Side-chain replacements in a nanobody designed against a Lactococcus lactis DUF5648 protein

A helical glutamate, set among tyrosines and serines, was the distinguishing residue of the site on the target, a DUF5648 domain-containing protein from Lactococcus lactis. The binder was a 124-residue nanobody. All structures and outcomes described here are computed predictions, and none was checked by experiment.

Target sequence, possibly a single domain of the protein: MKIKTLVLATASVLAVGTVASINQTKASADSSMPVYRLYNNNTGEHFYTKNDYERTNLINAGWNYEGIGWYGFSSGAPVYRVYNPNARGGDHYYTKSKYEAQSLVSKGWRWDNNGAAAFYSAGNTNLYVAYNPNAQSGSHNYTANSFEQNSLLNAGWKYGSVAFSVAKAGTPSGTEMRPMTGNYWQY

Starting nanobody: QVKLEESGGGLVQAGGSLRLSCAASERARIVHAMAWFRQAPGAEREFVAVIYWRTGVTYYADSVKGRFTISRDNAKVTVYLQMNNLKREDTAVYFCAVSESSLDPDEAEEADYWGQGTQVTVSS

Predicted starting complex, target first:
């Protein structure tokens, strides 16, 4: 991970007692933060959150809780969640780029969490993304499970790559067969 | 190993147009973003435009908004820069950049691969 931290200088004391200047520091957070994975049977969309209230609210709204998708960090490179209300059934997208998020917002998307990070990217475990060009909702899937990723690519999902890093893979349910569908909401 | 080949530079009069191309040697699945940067003589390299591969959305430096358009050909992993209404201050070497992770205007050092550059010279 490249570190681009603005160095915060400590106040220097003149004369003999000069305090050493503040060096740029990188922060590495606790690596035990679960990121929950939920699935909407009606749209085929997966949703990812570290927030317990979001998880509970989605369960109460009928989303299937599939367990912990991965373990993340309490700080690191922010990953933003943006929402497309104009996609049929809605669609969420996750990006480390605030500029990509801003550009999507200018096209009518909404920036979740008032622009705050949905979760953080750090560590050495790959989190994969794949794109379904036939989906109207759930067009992107995120997983640390390489079997799930390869199954999606073999089923015709495109642009499989590493989206960001996490601390450790989770063991969510529903990682087996995810058939590619045409223009209808399926996963 | 991604290799980038830029083309389309040259000499053009102010108010004219040029189209730059940059072709990547690898498949799109390793590309998160492709961008153009430029460097005028004696200046720092500056951001011009970026396209984010998974969404197709674009972002532009203020100095080129409305005049430049970045676009892509997904099948070839190729990015284009259409430059209209060129001005003398657009004179620079234009570099294509690719990132497999993140490539934002203020993060040129995050680019994983750079092209060798193509000269654009705007006269008068």
């Amino acid at each position: 991970m490249k570190i681009k931290t603005l160095v915060l200088a400590t106040a220097s004391v003149l004369a003999v007692g000069t305090v050493a200047s503040i060096n740029q520091t990188k922060a590495s957070a606790d690596s035990s933060m679960p990121v929950y994975r939920l699935y909407n049977n009606n749209t085929g969309e997966h949703f990812y959150t570290k927030n317990d209230y979001e998880r509970t609210n989605l369960i109460n709204a009928g989303w299937n809780y599939e367990g912990i998708g991965w373990y993340g960090f309490s700080s690191g490179a922010p990953v933003y969640r943006v929402y497309n209300p104009n996609a049929r059934g809605g669609d969420h997208y996750y990006t480390k780029s605030k500029y990509e998020a801003q550009s999507l917002v200018s096209k009518g998307w909404r920036w979740d969490n008032n622009g705050a990070a949905a979760f953080y990217s750090a560590g050495n475990t790959n989190l994969y993304v794949a794109y379904n060009p036939n989906a109207q909702s759930g067009s992107h899937n995120y997983t640390a499970n390489s079997f799930e990723q390869n199954s999606l690519l073999n089923a015709g999902w495109k642009y499989g790559s590493v989206a960001f890093s996490v601390a450790k893979a989770g063991t969510p349910s529903g990682t087996e067969m995810r058939p590619m569908t045409g223009n209808y909401w399926q996963y | 190993q991604v290799k980038l080949e830029e083309s389309g530079g040259g000499l053009v009069q102010a108010g004219g147009s040029l189209r730059l191309s940059c072709a990547a040697s690898e498949r799109a699945r390793i590309v998160h973003a492709m961008a153009w940067f430029r460097q005028a003589p004696g200046a720092e390299r500056e951001f011009v435009a970026v396209i984010y591969w998974r969404t197709g959305v674009t972002y532009y430096a203020d100095s080129v908004k409305g005049r430049f358009t970045i676009s892509r050909d997904n099948a070839k992993v190729t990015v284009y820069l259409q430059m209209n209404n060129l001005k003398r201050e657009d004179t620079a070497v234009y570099f294509c950049a690719v990132s497999e992770s993140s490539l934002d205007p203020d993060e040129a050092e995050e680019a994983d691969y750079w092209g060798q550059g193509t000269q654009v010279t705007v006269s008068s």

Residues were numbered sequentially along each chain, without an antibody scheme. The glutamate was target E100, distinct from the binder's own E100 in CDR3. At the start, binder CDR2 lay against it and neighbouring target S103, L104 and K107, while CDR3 met target S97 and Y99. Each mutant carried replacements in the binder and was compared with the running best, initially the starting design.

V57Y+T58N+A111G lowered predicted affinity sharply. In CDR2, V57 had rested against target E100, S103, L104 and K107, and T58 had made a backbone hydrogen bond to target S103; A111 in CDR3 had no steady contact. The mutant could not be placed reliably on the target, so crowding of the helix by the larger tyrosine was only a conjecture.

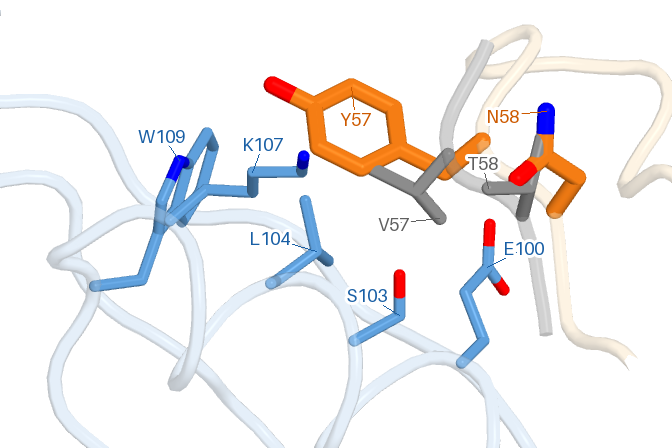
V57Y and T58N near target E100, S103, L104 and K107, with old side chains in gray, new ones in orange and target residues in blue. These views use one predicted model apiece and draw its polar contacts as dashes; the text goes by what most predictions agree on, which may be fewer bonds.

Y52W+T55L+A111W came out behind in the prediction. In CDR2, Y52 had hydrogen-bonded to target S97 and contacted E100, while T55 had hydrogen-bonded to target E100 beside Y93 and L104. Both replacements removed a hydroxyl and added bulk, which may have suited this partly polar patch poorly, but no dependable bound structure emerged to confirm it.

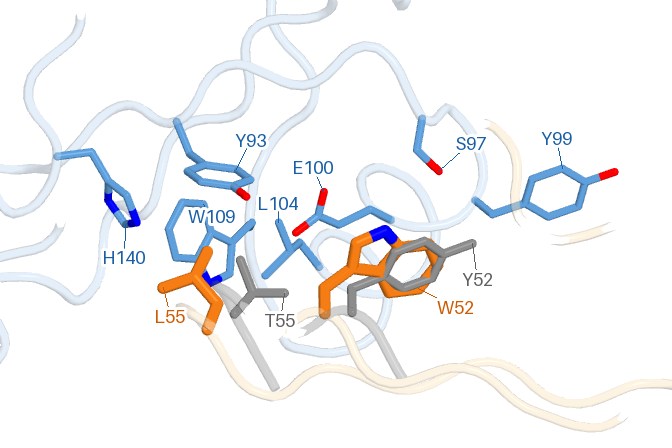
T55L and Y52W with target Y93, S97, E100 and L104.

With I30L+D104E+E109D, the modelled interaction became weaker. Of these positions, only D104 in CDR3 had steadily engaged the target, hydrogen-bonding to S97 and lying against Y99. Glutamate kept the charge on a longer side chain. The binding mode was uncertain, leaving the cause unresolved.

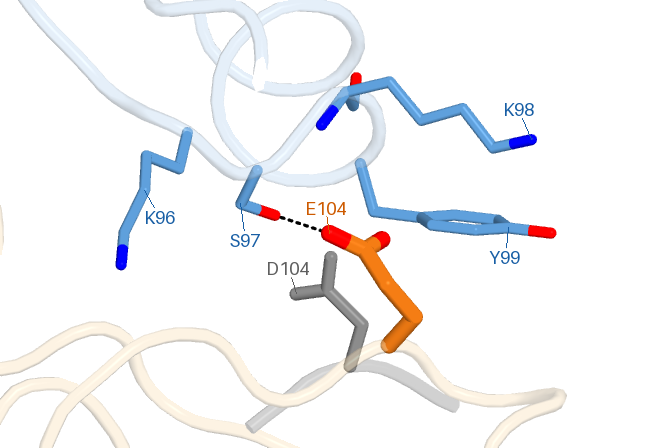
D104E beside target K96, S97, K98 and Y99.

Y59D+S101Y was predicted to bind much worse and had no well-defined position on the target. Y59 in CDR2 had lain against target Y99, whereas S101 in CDR3 had no regular partner. Exchanging an aromatic ring for a short, charged side chain plausibly cost that contact, although the added bulk at 101 could also have contributed.

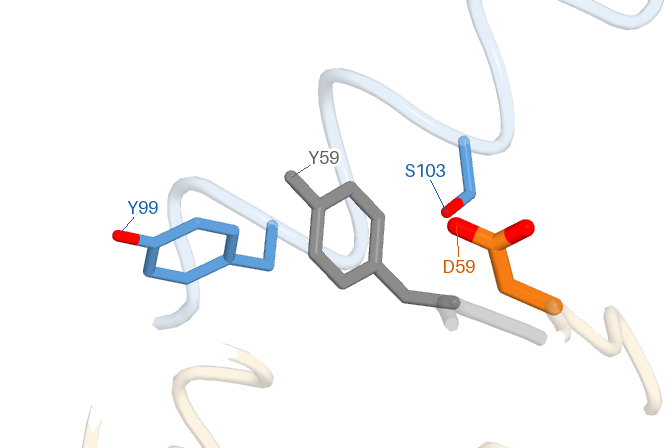
Y59D near target Y99 and S103.

H32Y+R54S+V57P increased predicted affinity and became the running best. In CDR1, H32 had only grazed target E100, whereas Y32 lay against it and formed a hydrogen bond, for which a tyrosine hydroxyl and a carboxylate are well matched. In CDR2, R54 had contacted target Y93, V129 and S161; the smaller S54 instead hydrogen-bonded to target H140 and touched Y159. P57 kept target S103, L104 and K107 but left E100, and binder Y52 lost its bond to target S97. The new polar contacts may have outweighed the losses, but no replacement could be credited alone.

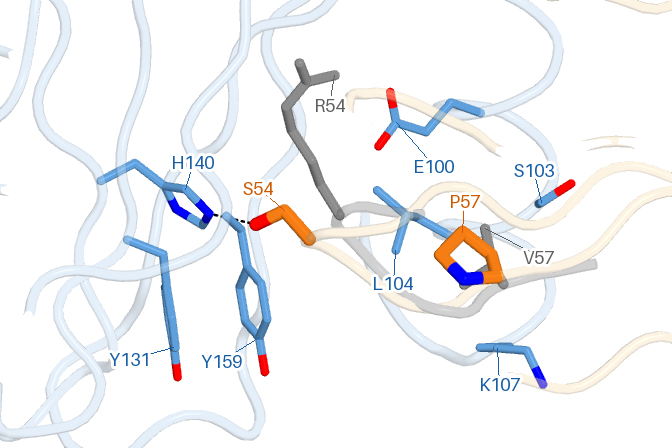
R54S and V57P with target E100, S103, L104, H140 and Y159.

For S101D+E109I, both in CDR3, predicted affinity fell steeply. In the running best, S101 sat against target V162, which D101 scarcely reached. I109 gave up a marginal contact with target M1, and binder Y52 lost contact with target Y99. A carboxylate was probably a poor neighbour for the nonpolar valine, though it was not tested separately.

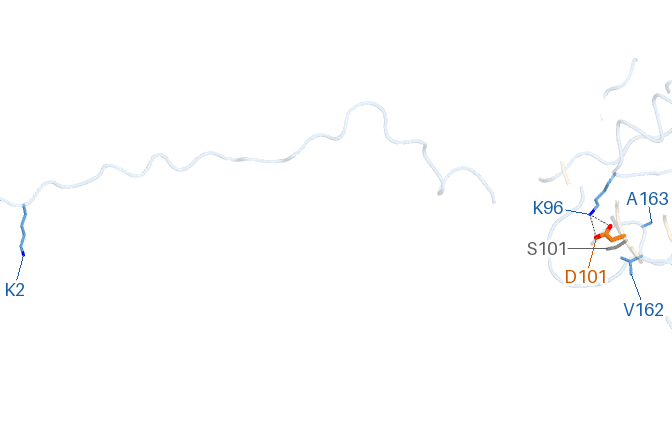
S101D near target K96, V162 and A163.

S54A+D104E weakened the modelled interaction. Without a hydroxyl, A54 lost the hydrogen bond to target H140, while keeping Y159 and adding Y131. E104 preserved the contacts of aspartate with target S97 and Y99. The missing bond was the clearest difference, but D104E had also been part of an earlier setback.

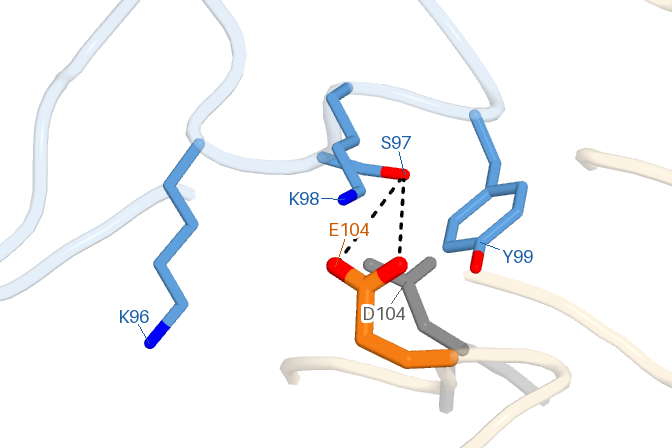
D104E alongside target S97, K98 and Y99.

The Y59H+D104E mutant was predicted to bind worse. H59 still met target Y99, with a smaller and more polar ring. E104 kept the hydrogen bond to target S97 but no longer lay against Y99, and binder Y52 regained its bond to S97. Poorer coverage of target Y99 was a possible explanation.

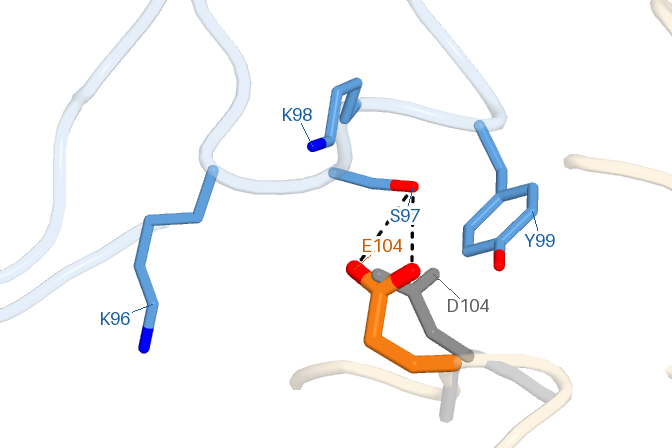
D104E and the target stretch from K96 to Y99.

Y32V+S54G+S101F finished far behind in the prediction, without a trustworthy model of the complex. Valine and glycine could not reproduce the side-chain hydrogen bonds from Y32 to target E100 and from S54 to target H140. Phenylalanine also put a large ring where serine had met target V162. Any of these changes might have been responsible.

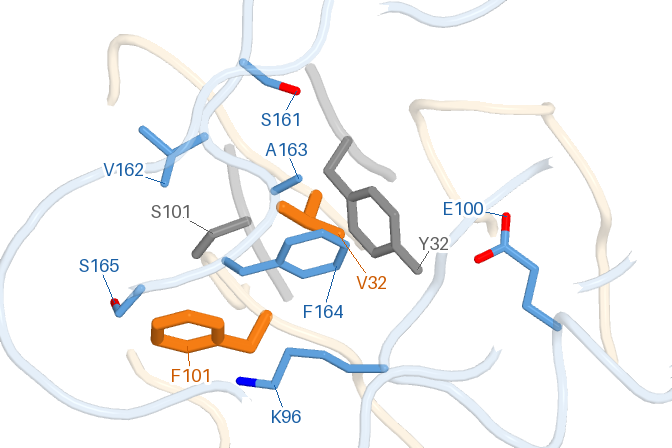
S101F and Y32V with target E100, S161, V162 and A163.

Y32W+S101N produced a large decrease in predicted affinity. W32 lost the hydrogen bond to target E100 and only brushed that residue and target Y93, T95, K96 and A163. N101 made just glancing contact with target V162 and A163. Both larger side chains thus engaged less closely, suggesting that fit mattered more than added surface.

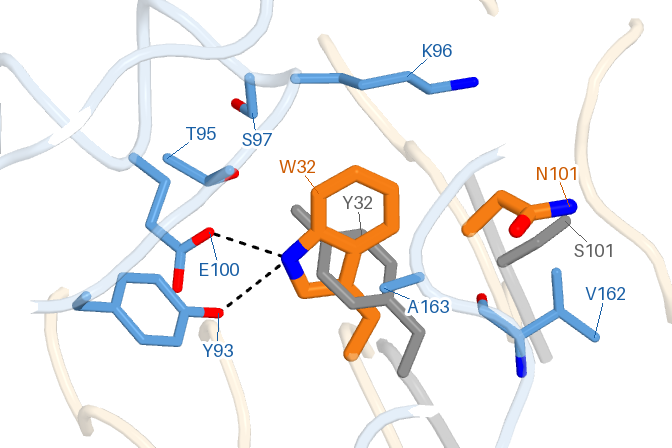
Y32W and S101N among target Y93, T95, E100, V162 and A163.

The modelled interaction became much weaker with R29H+W53T. R29 in CDR1 had lain along target L153, hydrogen-bonded to N154 and paired its backbone with that of G160. H29 merely skimmed target Y159 and G160. In CDR2, T53 retained little of the contact between tryptophan and target Y159. Both new side chains were probably too short for these partners.

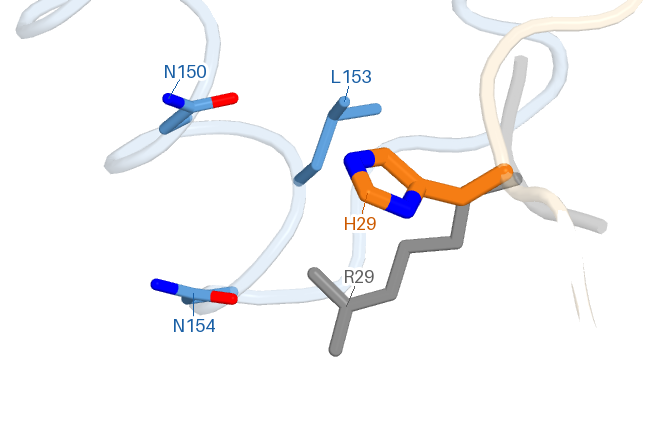
R29H near target N150, L153 and N154.

I30L+W53M came out ahead in the prediction and was carried forward. In CDR1, I30 had contacted target S161, and L30 extended this to Y128 and G160. M53 maintained the contact with target Y159 using a slimmer, flexible side chain. Leucine branches farther from the backbone than isoleucine, which may have improved its reach. However, I30L had also appeared in an unfavorable mutant of the starting design, so any benefit may have depended on its surroundings.

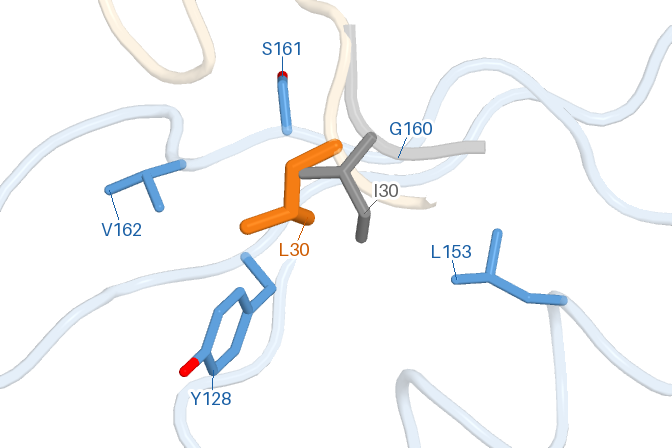
I30L with target Y128, G160, S161 and V162.

Predicted affinity increased with A28L+P57V, which became the new running best. Neither alanine nor leucine at CDR1 position 28 had a steady target contact. Restoring V57 recovered the contact with target E100 while keeping S103 and L104, and framework R72 gained a hydrogen bond to target Y159. Valine may have fitted the helix better than proline, although an indirect effect of L28 could not be excluded.

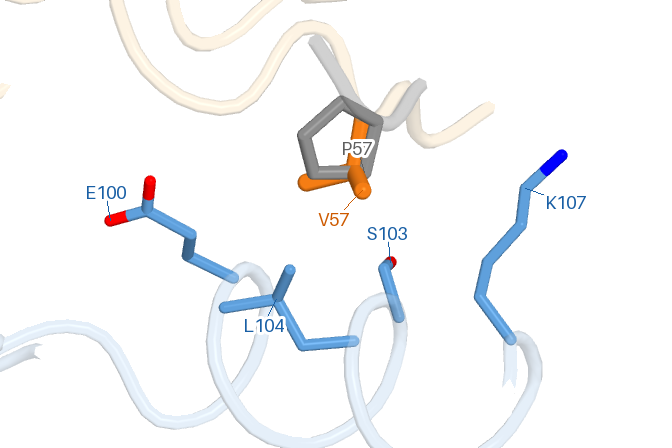
P57V beside target E100, S103, L104 and K107.

L30R+Y59G made the modelled interaction far weaker. R30 hydrogen-bonded to target Y128 and contacted S161 and V162, but left G160, while G59 almost lost target Y99. Binder Y52 picked up Y99 as binder D104 released it. The bonds from binder R29 to target N154 and from binder T58 to target S103 also disappeared. The new arginine bond apparently did not offset losses at both ends of the site.

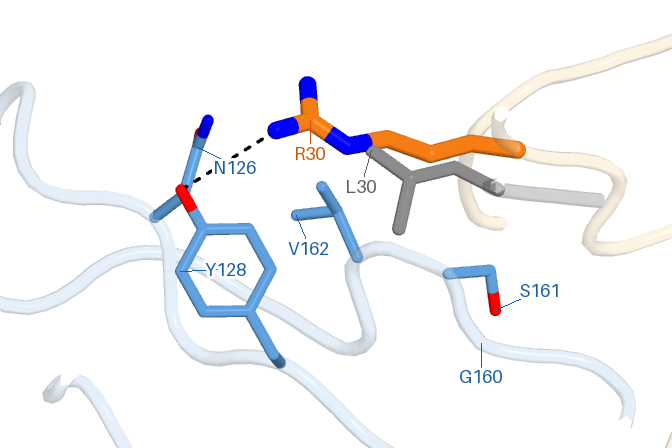
L30R near target Y128, G160, S161 and V162.

L30S+Y32H+S101A decreased predicted affinity. S30 lost target Y128 and had only faint contact with G160, S161 and V162. Y32 had by then been hydrogen-bonding to target T95 and E100; the shorter H32 bonded instead to target S161 and the V162 backbone. A101 still met V162. Binder R29 released target L153 and N154, and binder S54 lost its bond to target H140. New contacts from binder Y52 and S54 to target S97 and Y93, respectively, seemed insufficient compensation.

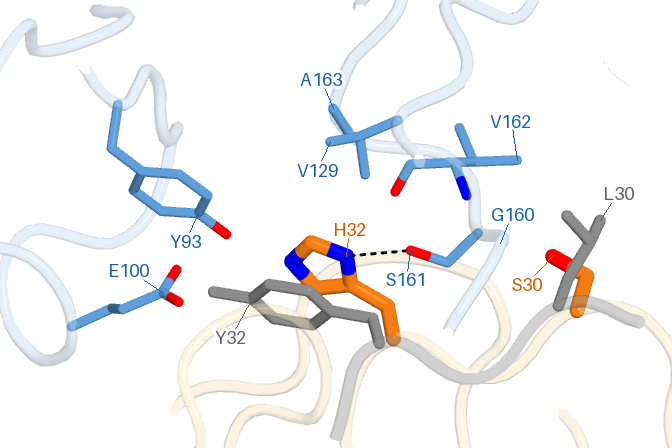
Y32H and L30S with target E100, G160, S161 and V162.

M53I+E100L was predicted to bind far worse, although its direct contacts were unchanged. I53 still met target Y159, and binder L100 kept the backbone hydrogen bond to target V162. Elsewhere, binder R29 lost target L153 and N154, and binder L30 lost target Y128, while binder Y32 and Y52 gained bonds to target Y93 and S97. Displacement of CDR1 may have mattered, but the contacts did not show what caused it.

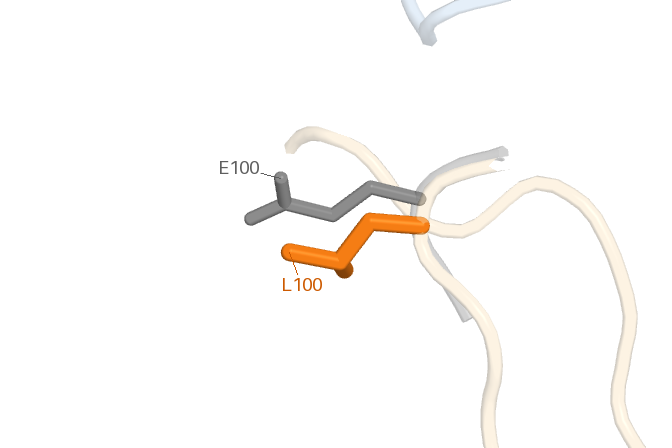
Binder E100L, with no target residue close enough to be drawn.

With Y32W+Y52R+E100I, predicted affinity dropped greatly. The binder shifted on the target, and R52 formed a salt bridge with target E100, which Y52 had simply lain against, and a hydrogen bond to target Y93. W32, however, lost the bonds to target T95 and E100, and binder I100 lost the backbone bond to target V162. Binder L30 left target Y128 and S161, and binder S54 moved off target Y159. The charge pair and scattered new contacts apparently could not replace the earlier arrangement.

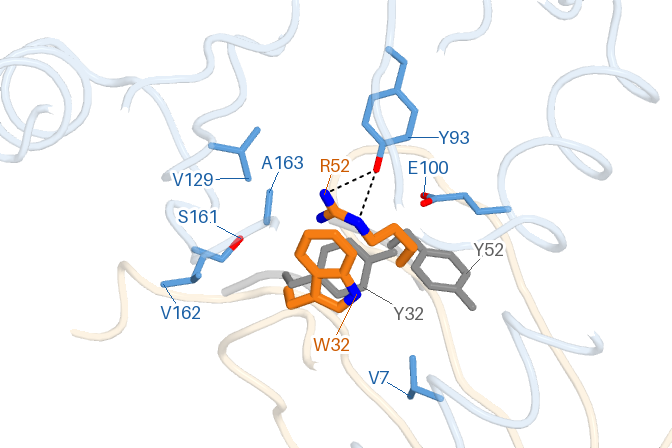
Y32W and Y52R with target Y93, E100, S161 and A163.

The best design overall came from the A28L+P57V mutant and differed from the start by A28L+I30L+H32Y+W53M+R54S. It was predicted to bind far better than the starting nanobody, with a confidently modelled interface.

Final nanobody: QVKLEESGGGLVQAGGSLRLSCAASERLRLVYAMAWFRQAPGAEREFVAVIYMSTGVTYYADSVKGRFTISRDNAKVTVYLQMNNLKREDTAVYFCAVSESSLDPDEAEEADYWGQGTQVTVSS

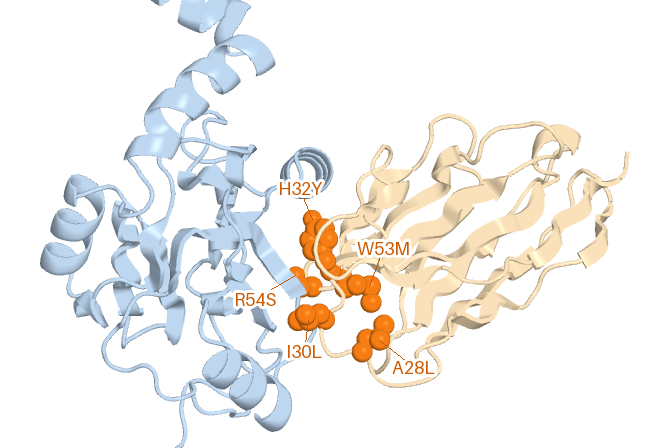
The final complex, with the target in pale blue, the binder in pale orange and side chains that differ from the start as orange spheres.

Overall, the predictions favored a binder spanning the target E100 helix and the Y159 to V162 segment. Around target E100, they favored hydroxyl-bearing Y32 and T55, supported by Y52 and a compact V57. At the other segment, they favored leucine at 30 against target Y128, flexible methionine at 53 against Y159, serine at 54 bonding to H140, and a long arginine at 29 reaching L153 and N154. Binder V31 and E100 added backbone bonds to target G160 and V162, and framework R72 and N74 bonded to Y159. Target S97 and Y99 were best served by binder D104, with aromatic Y59 and P105 also covering Y99.

The predictions disfavored mutants that replaced Y32, Y59 or the small S101, lengthened D104, removed the hydroxyl at 54, or put a branched hydrophobic residue at binder position 100. Because replacements were always combined, these preferences remained inferences. A new hydrogen bond or salt bridge was not enough to raise predicted affinity when the CDR1 contacts were disrupted.